# Substitutions in a nanobody against a Teredinibacter globin

The starting design is a nanobody (VHH) with no reliably predicted position on its target, a globin from Teredinibacter. All structures and binding effects described here are computed, not measured.

Target sequence: MNHSADFNDSFERNISNNYEMFFQAFYESFQAKSPEIKAVFQNTEKSRRHEMLEDSILMLMECSLNHAPSEHICRLAEFHRERGIPEAMYDVWLESLVETLYRLDAEFTAAEEEAWRAVLLPGISYMRQHAY

Starting nanobody: QVQLVESGGGLVRTGGSLRLSCAASGSFFGHGNRKWYRQAPGLQREWIATIRRRIKPKYASSVEGRFTGSRENEETVYLYLNNLEPEDTAVYYCEVDISLLGEEYWGQGTQVTVSS

Here is the predicted structure of the unmutated complex.
């Protein structure tokens, strides 16, 4: 199954063409999941948070394209381990992203959801294993 | 590591145009936004443009309408400098900011000189 077209089409609609609104909605959803998540971002500027989410998606895409963790994913995993980031937070992050896609994009489909999960899960799995 | 090389600078008359390029190598896709800065003699470095992978570019008000950024491919972005003025004389730098890791990578810069 080639997930590239479904991922790219939905990425263009939601991030390339709707960057500010999409990332704002994502962080509202993600921070609402728990006080611990809200606390992580309370001292982070809005523009920096948006850049961090963009970086996260790009790094996970790289991991999927290369079928291997990158140097940057490895360093991020070590950072999370040192800060004691709970394993469940990766699941909450991914679900918040998918929820935001469904909420903001009337054209978003189950096939596109499957593509996003297929692209992002390999890097998330690496980080989960490294952190624990 | 990300390595950046700027080129395309030079001497140009007021009202002229130049195309700067920034080529990235090493790390995959330069994981942050590709940014342009400039530094005139005796002044602090000034942000002028951000060129994203698939998101609309942003520009400083001082260059908006005159400068245009575009991405040629995964490795190379351009900055088109139009209607240049002597105040645009500076070393122009390309930068990648990986905000998630707090990392910055800079090129060596390319000199743009605008004569009257």
């Amino acid at each position: 199954m080639n997930h590239s077209a479904d991922f790219n089409d939905s990425f263009e609609r939601n991030i390339s063409n709707n960057y500010e609104m999409f990332f704002q909605a994502f962080y509202e959803s993600f921070q609402a999941k728990s006080p611990e998540i809200k606390a992580v971002f309370q001292n982070t500027e809005k523009s920096r948070r948006h850049e961090m989410l963009e970086d996260s998606i790009l790094m996970l895409m790289e991991c999927s394209l290369n079928h291997a963790p990158s140097e940057h994913i490895c360093r991020l995993a070590e950072f999370h381990r040192e800060r004691g980031i709970p394993e469940a937070m990766y699941d909450v992050w991914l679900e918040s992203l998918v929820e935001t896609l469904y909420r903001l994009d009337a054209e978003f489909t189950a096939a596109e959801e499957e593509a996003w999960r297929a692209v992002l899960l390999p890097g998330i799995s690496y980080m989960r294993q490294h952190a624990y | 590591q990300v390595q950046l090389v700027e080129s395309g600078g030079g001497l140009v008359r007021t009202g002229g145009s130049l195309r700067l390029s920034c080529a990235a190598s090493g790390s995959f896709f330069g994981h942050g936004n590709r940014k342009w800065y400039r530094q005139a003699p005796g002044l602090q470095r000034e942000w002028i443009a951000t060129i994203r992978r698939r998101i609309k570019p942003k520009y400083a008000s001082s260059v908006e309408g005159r400068f245009t950024g575009s991405r040629e491919n995964e490795e190379t972005v351009y900055l088109y400098l139009n209607n240049l003025e002597p105040e645009d004389t500076a070393v122009y730098y390309c930068e990648v900011d990986i905000s998630l890791l707090g990392e910055e990578y800079w090129g060596q810069g390319t000199q743009v000189t605008v004569s009257s």

Residues are numbered sequentially along each chain, not by an antibody scheme. Each variant is made from the current lead, initially the starting design, and compared with it.

## K to I at position 35

Q: What happens to affinity when the binder's CDR1 takes K to I at position 35?

A: Predicted affinity falls as a positive charge gives way to a branched hydrocarbon. Neither design has a dependable pose, so contacts cannot say why.

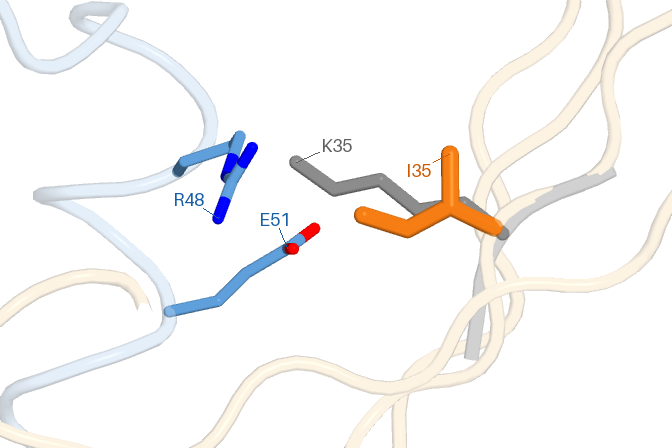
K to I at position 35 near target R48 and E51, with the old binder overlaid on the new pose, the old side chain gray, the new orange and target residues blue. Dashes in these pictures mark polar contacts in a single prediction; the text follows the consensus of the predictions, so the two can differ.

## L to A at position 101

Q: Is L to A at position 101, in CDR3, a downgrade from the current lead?

A: Yes, a predicted downgrade. Losing hydrophobic surface may matter, though the pose remains uncertain.

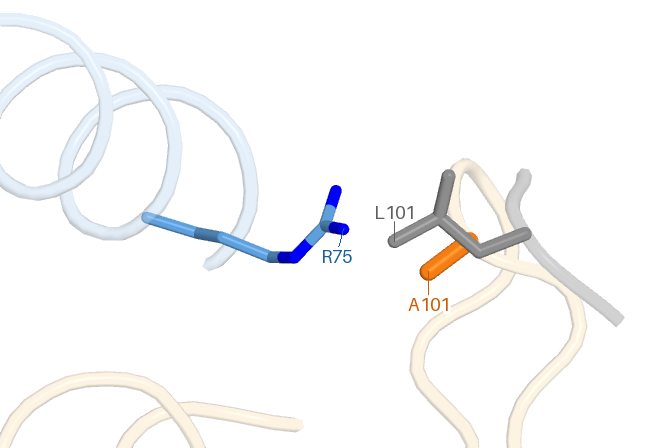
L to A at position 101 near target R75, old binder overlaid on the new pose.

## K to G at position 58

Q: Is K to G at position 58, in CDR2, worth making?

A: Probably not; binding is predicted to fall. Glycine removes a charge and loosens the backbone, and either could be responsible.

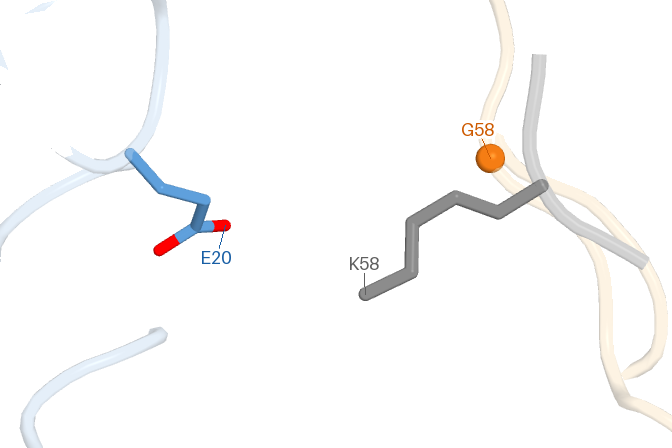
K to G at position 58 beside target E20.

## R to K at position 54, E to N at position 103

Q: Is binding enhanced by R to K at position 54 (CDR2) with E to N at position 103 (CDR3)?

A: No, predicted binding is diminished. One substitution keeps a positive charge and the other removes a negative one, but their effects cannot be separated.

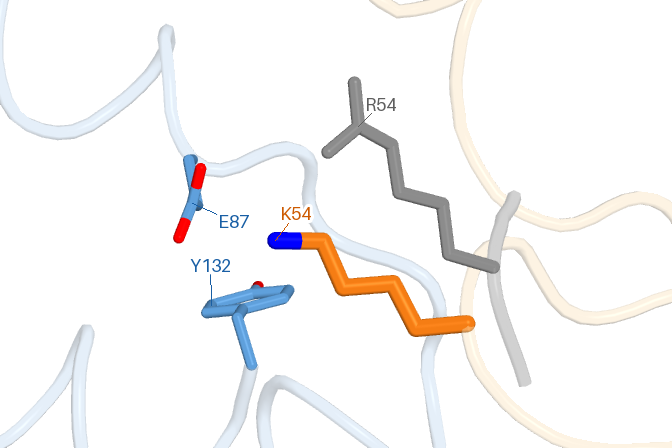
R to K at position 54 near target E87 and Y132, binders overlaid.

## G to A at position 32

Q: If CDR1 carried G to A at position 32, would binding strengthen?

A: No, it is expected to stay about the same. The added methyl seems tolerated but is not kept.

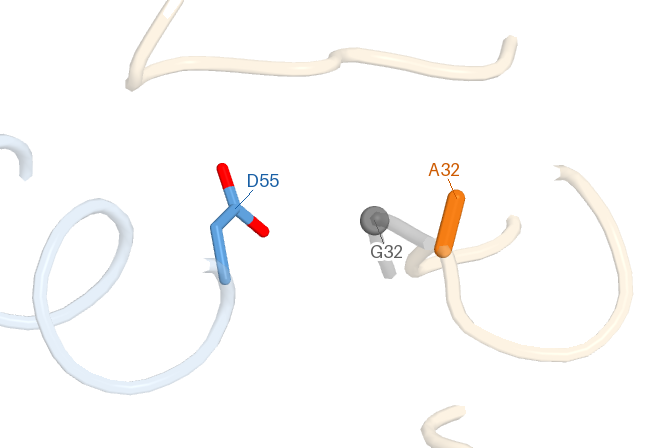
G to A at position 32 beside target D55.

## R to Q at position 54, S to E at position 99

Q: How does affinity respond to R to Q at position 54 (CDR2) with S to E at position 99 (CDR3)?

A: Computed affinity falls. Both make the binder more negative, which may suit this acid-rich target poorly.

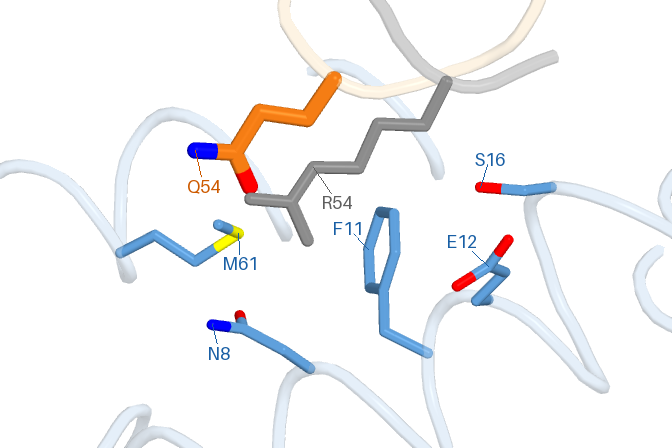
R to Q at position 54 with target N8, F11, E12, S16 and M61.

## G to I at position 102

Q: Should G to I at position 102, in CDR3, count as a downgrade?

A: Yes, by prediction. The loop may need glycine's small size or flexibility.

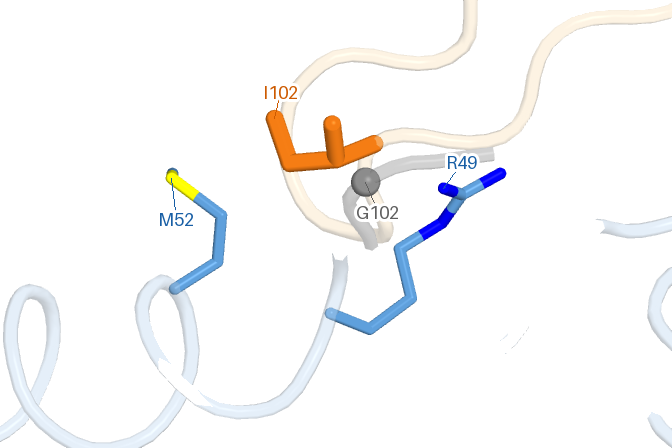
G to I at position 102 near target R49 and M52, binders overlaid.

## E to Y at position 103

Q: Is E to Y at position 103, in CDR3, worthwhile?

A: Probably not; weaker binding is predicted. Both variants lacking this glutamate fare worse, suggesting that its charge is useful.

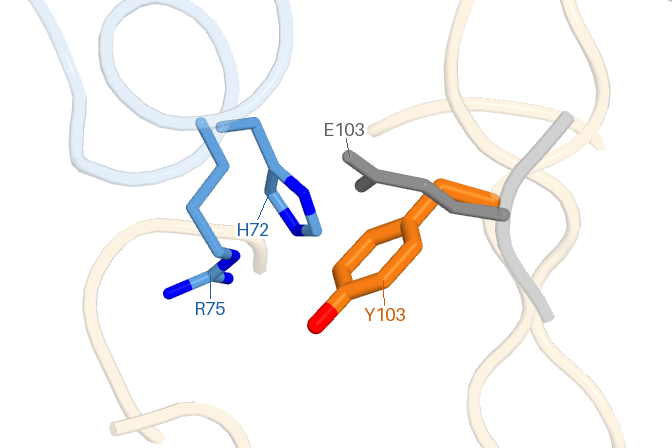
E to Y at position 103 near target H72 and R75, binders overlaid.

## R to V at position 54, I to F at position 55

Q: Do R to V at position 54 and I to F at position 55, both in CDR2, enhance binding?

A: No, modelled binding diminishes. Every variant replacing binder R54 loses ground, though none changes it alone.

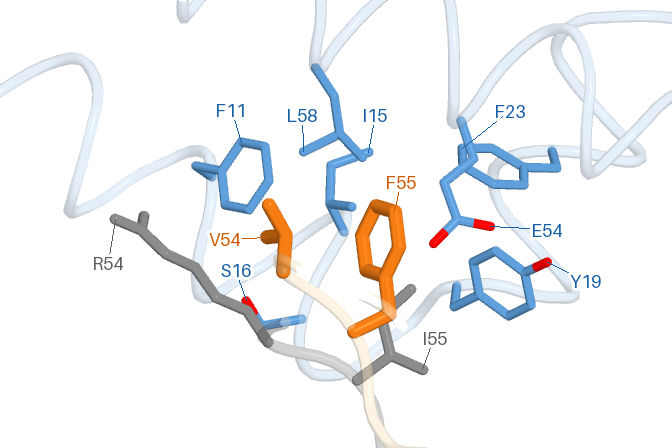
R to V at position 54 and I to F at position 55 among target residues including F11, I15, Y19 and E54.

## G to Q at position 32, K to N at position 35

Q: Would binding strengthen if CDR1 carried G to Q at position 32 and K to N at position 35?

A: No, it is predicted to weaken. Losing binder K35 again accompanies a decline, although the glutamine could also contribute.

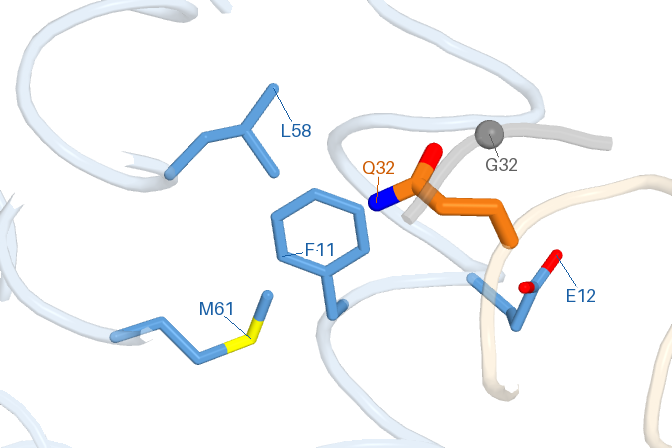
G to Q at position 32 near target F11, E12, L58 and M61, binders overlaid.

## S to D at position 99

Q: What does S to D at position 99, in CDR3, do to affinity?

A: Predicted affinity falls. This echoes the glutamate variant and suggests that negative charge is unwelcome here.

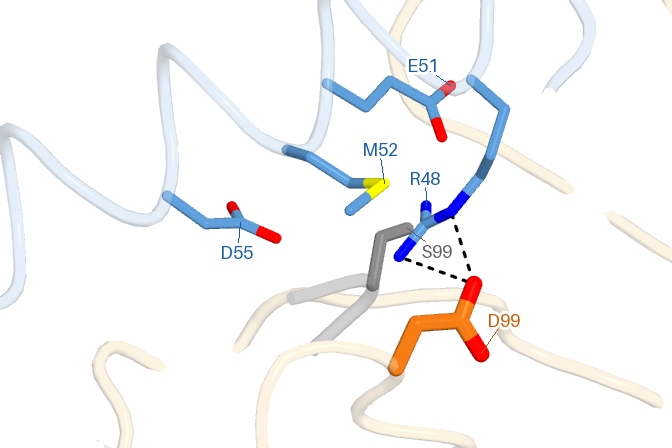
S to D at position 99 with target R48, E51, M52 and D55.

## G to V at position 102

Q: Is G to V at position 102, in CDR3, a step down?

A: Yes, a predicted one. Valine, like isoleucine, branches near the backbone and may constrain the loop. The starting design remains the current lead, and no variant so far has a trustworthy pose to explain its result.

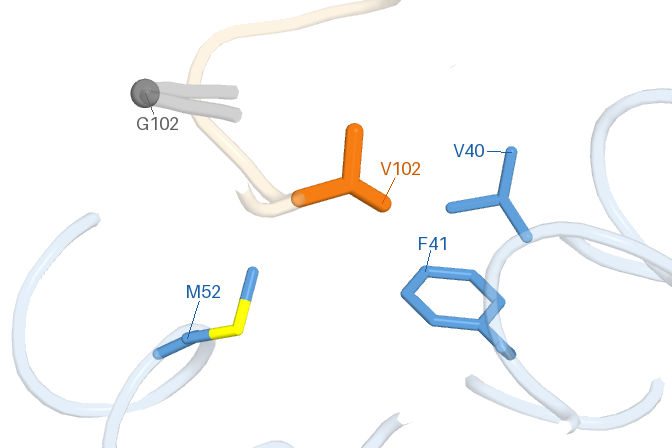
G to V at position 102 near target V40, F41 and M52, binders overlaid.

## F to Y at position 28, L to I at position 100

Q: Is it worth combining F to Y at position 28 (CDR1) with L to I at position 100 (CDR3), where neither old residue has reliable contacts?

A: Probably, yes. A gain in binding is predicted, and this becomes the current lead.

The binder now takes a well-defined pose. Its Y28 rests against target H72, while its I100 nestles against target M52, D55, M59 and L76 and makes a backbone hydrogen bond to D55. Isoleucine's shape may suit this largely hydrophobic patch, but neither substitution can be credited alone.

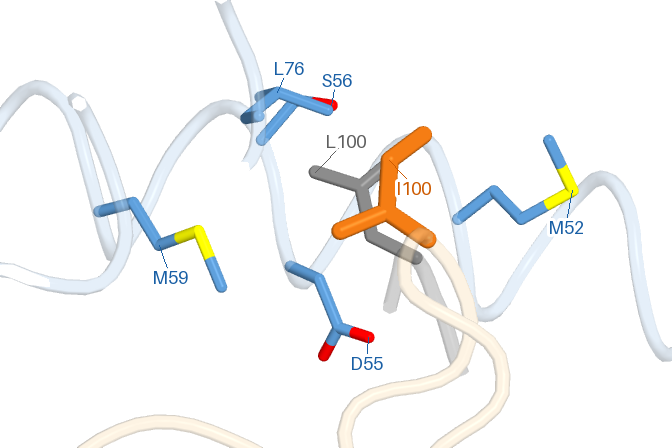
L to I at position 100 with target M52, D55, S56, M59 and L76.

## S to A at position 99

Q: Binder S99, in CDR3, lies against target E51 and M52, hydrogen bonds to E51, and makes backbone hydrogen bonds to R48 and D55. Does S to A at position 99 enhance binding?

A: Yes, predicted binding is enhanced, and the substitution is kept.

A99 fits against target R48, E51 and M52, retaining only the backbone bond to D55. Binder D97 gains a salt bridge with target R48, although binder K35 also nears that like charge. Close packing and the new bridge may outweigh the lost hydrogen bonds. The nearby target E51 and D55 could also explain why the variants with acids at position 99 fare poorly.

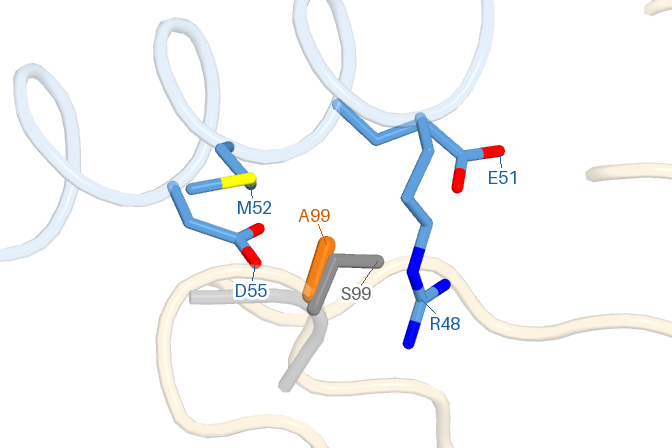
S to A at position 99 with target R48, E51, M52 and D55.

## D to E at position 97

Q: Binder D97, in CDR3, forms a salt bridge with target R48 and sits near the like-charged E51. What happens to affinity with D to E at position 97?

A: Computed affinity falls, so aspartate stays. The pose becomes uncertain again. Since the charge is unchanged, glutamate's extra length may fit poorly among these charged neighbours.

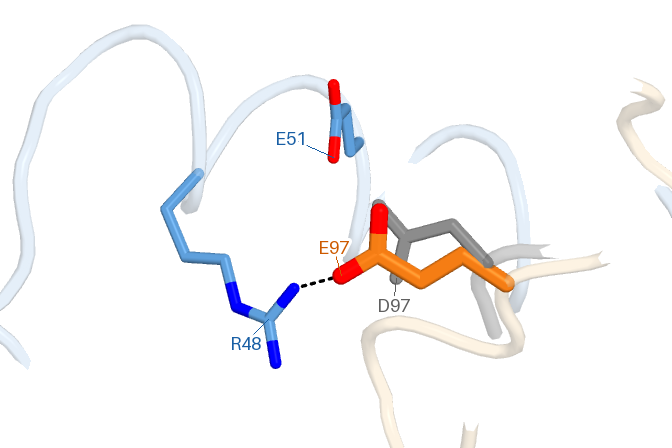
D to E at position 97 with target R48 and E51.

## N to R at position 33

Q: Binder N33, in CDR1, only grazes target E51 and E54. Is N to R at position 33 a downgrade?

A: No, it is a large predicted upgrade and becomes the current lead.

R33 forms salt bridges with target E51, E54 and D55, lies along E51 and E54, and hydrogen bonds to the E51 backbone. Elsewhere, binder F29 gains contact with target L58 and M59, and binder R52 with target E54. Arginine's reach and broad positive group probably let it engage this acidic cluster, outweighing its closeness to target R48.

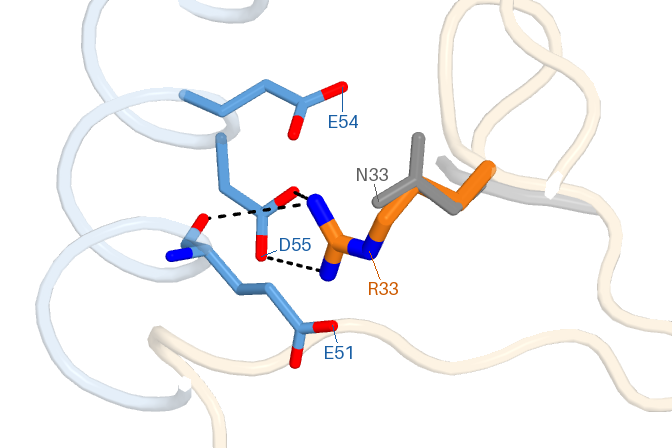
N to R at position 33 with target E51, E54 and D55.

## I to D at position 98

Q: Binder I98, in CDR3, lightly brushes target D55, M59, H72 and R75. Is I to D at position 98 worth making?

A: Probably not; binding is predicted to fall, and the current lead stands.

D98 touches and hydrogen bonds to target H72 but lies near the negative D55. Binder Y28 and I100 pick up contacts with target H72 and S56 respectively, while binder F29 loses target L58 and M59, and binder H31 loses target E62. Charge repulsion and the lost CDR1 packing probably cost more than the new contacts return.

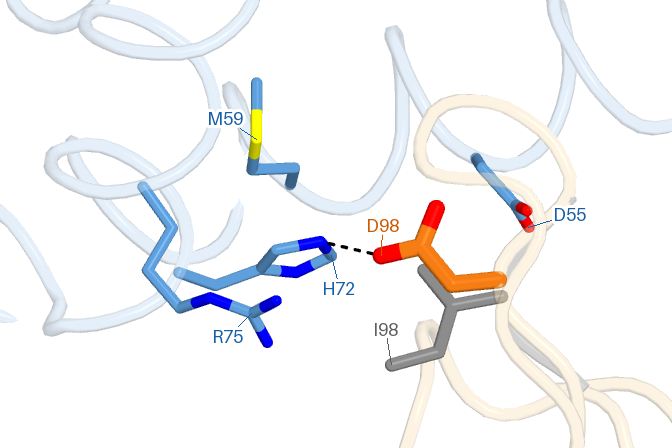
I to D at position 98 with target D55, M59, H72 and R75.

## The final design and what the target wants

The best design carries F to Y at position 28, N to R at position 33, S to A at position 99 and L to I at position 100. It is predicted to bind far better than the start, with a confidently modelled interface.

Final nanobody: QVQLVESGGGLVRTGGSLRLSCAASGSYFGHGRRKWYRQAPGLQREWIATIRRRIKPKYASSVEGRFTGSRENEETVYLYLNNLEPEDTAVYYCEVDIAILGEEYWGQGTQVTVSS

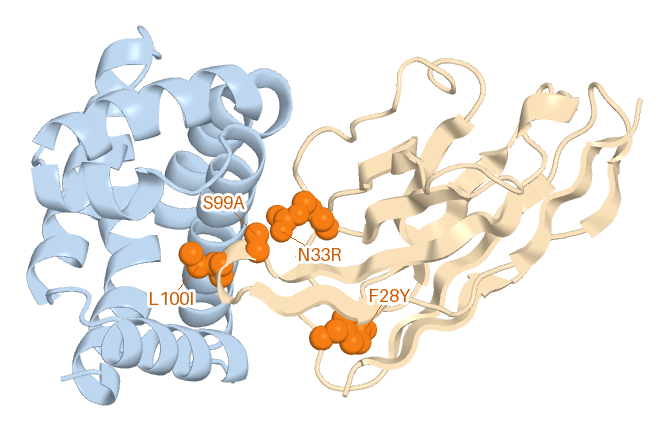
The final complex, with the target pale blue, the binder pale orange and side chains that differ from the start as orange spheres.

The predictions favor positive side chains facing the target's acidic helix surface at E51, E54 and D55. Binder R33 is central, supported by K35 and R52. Further salt bridges join binder K58, D97 and E103 to target E20, R48 and R75 respectively. In hindsight, these pairings may explain the losses on replacing binder K35, K58 and E103.

They also favor hydrophobic packing beside those charges: a small alanine at binder position 99, I100 against target M52, M59 and L76, L101 against target R75 and L76, and aromatic F29 against target L58, M59 and H72. In CDR2, binder R54 and I55 both meet target F11. Binder Y28 has no clear contact in the final interface, so its contribution is uncertain.

The predictions argue against acids at binder positions 98 and 99, a longer acid at 97, a trimmed side chain at 101, branched residues in place of G102, and removing the charges that pair with the target.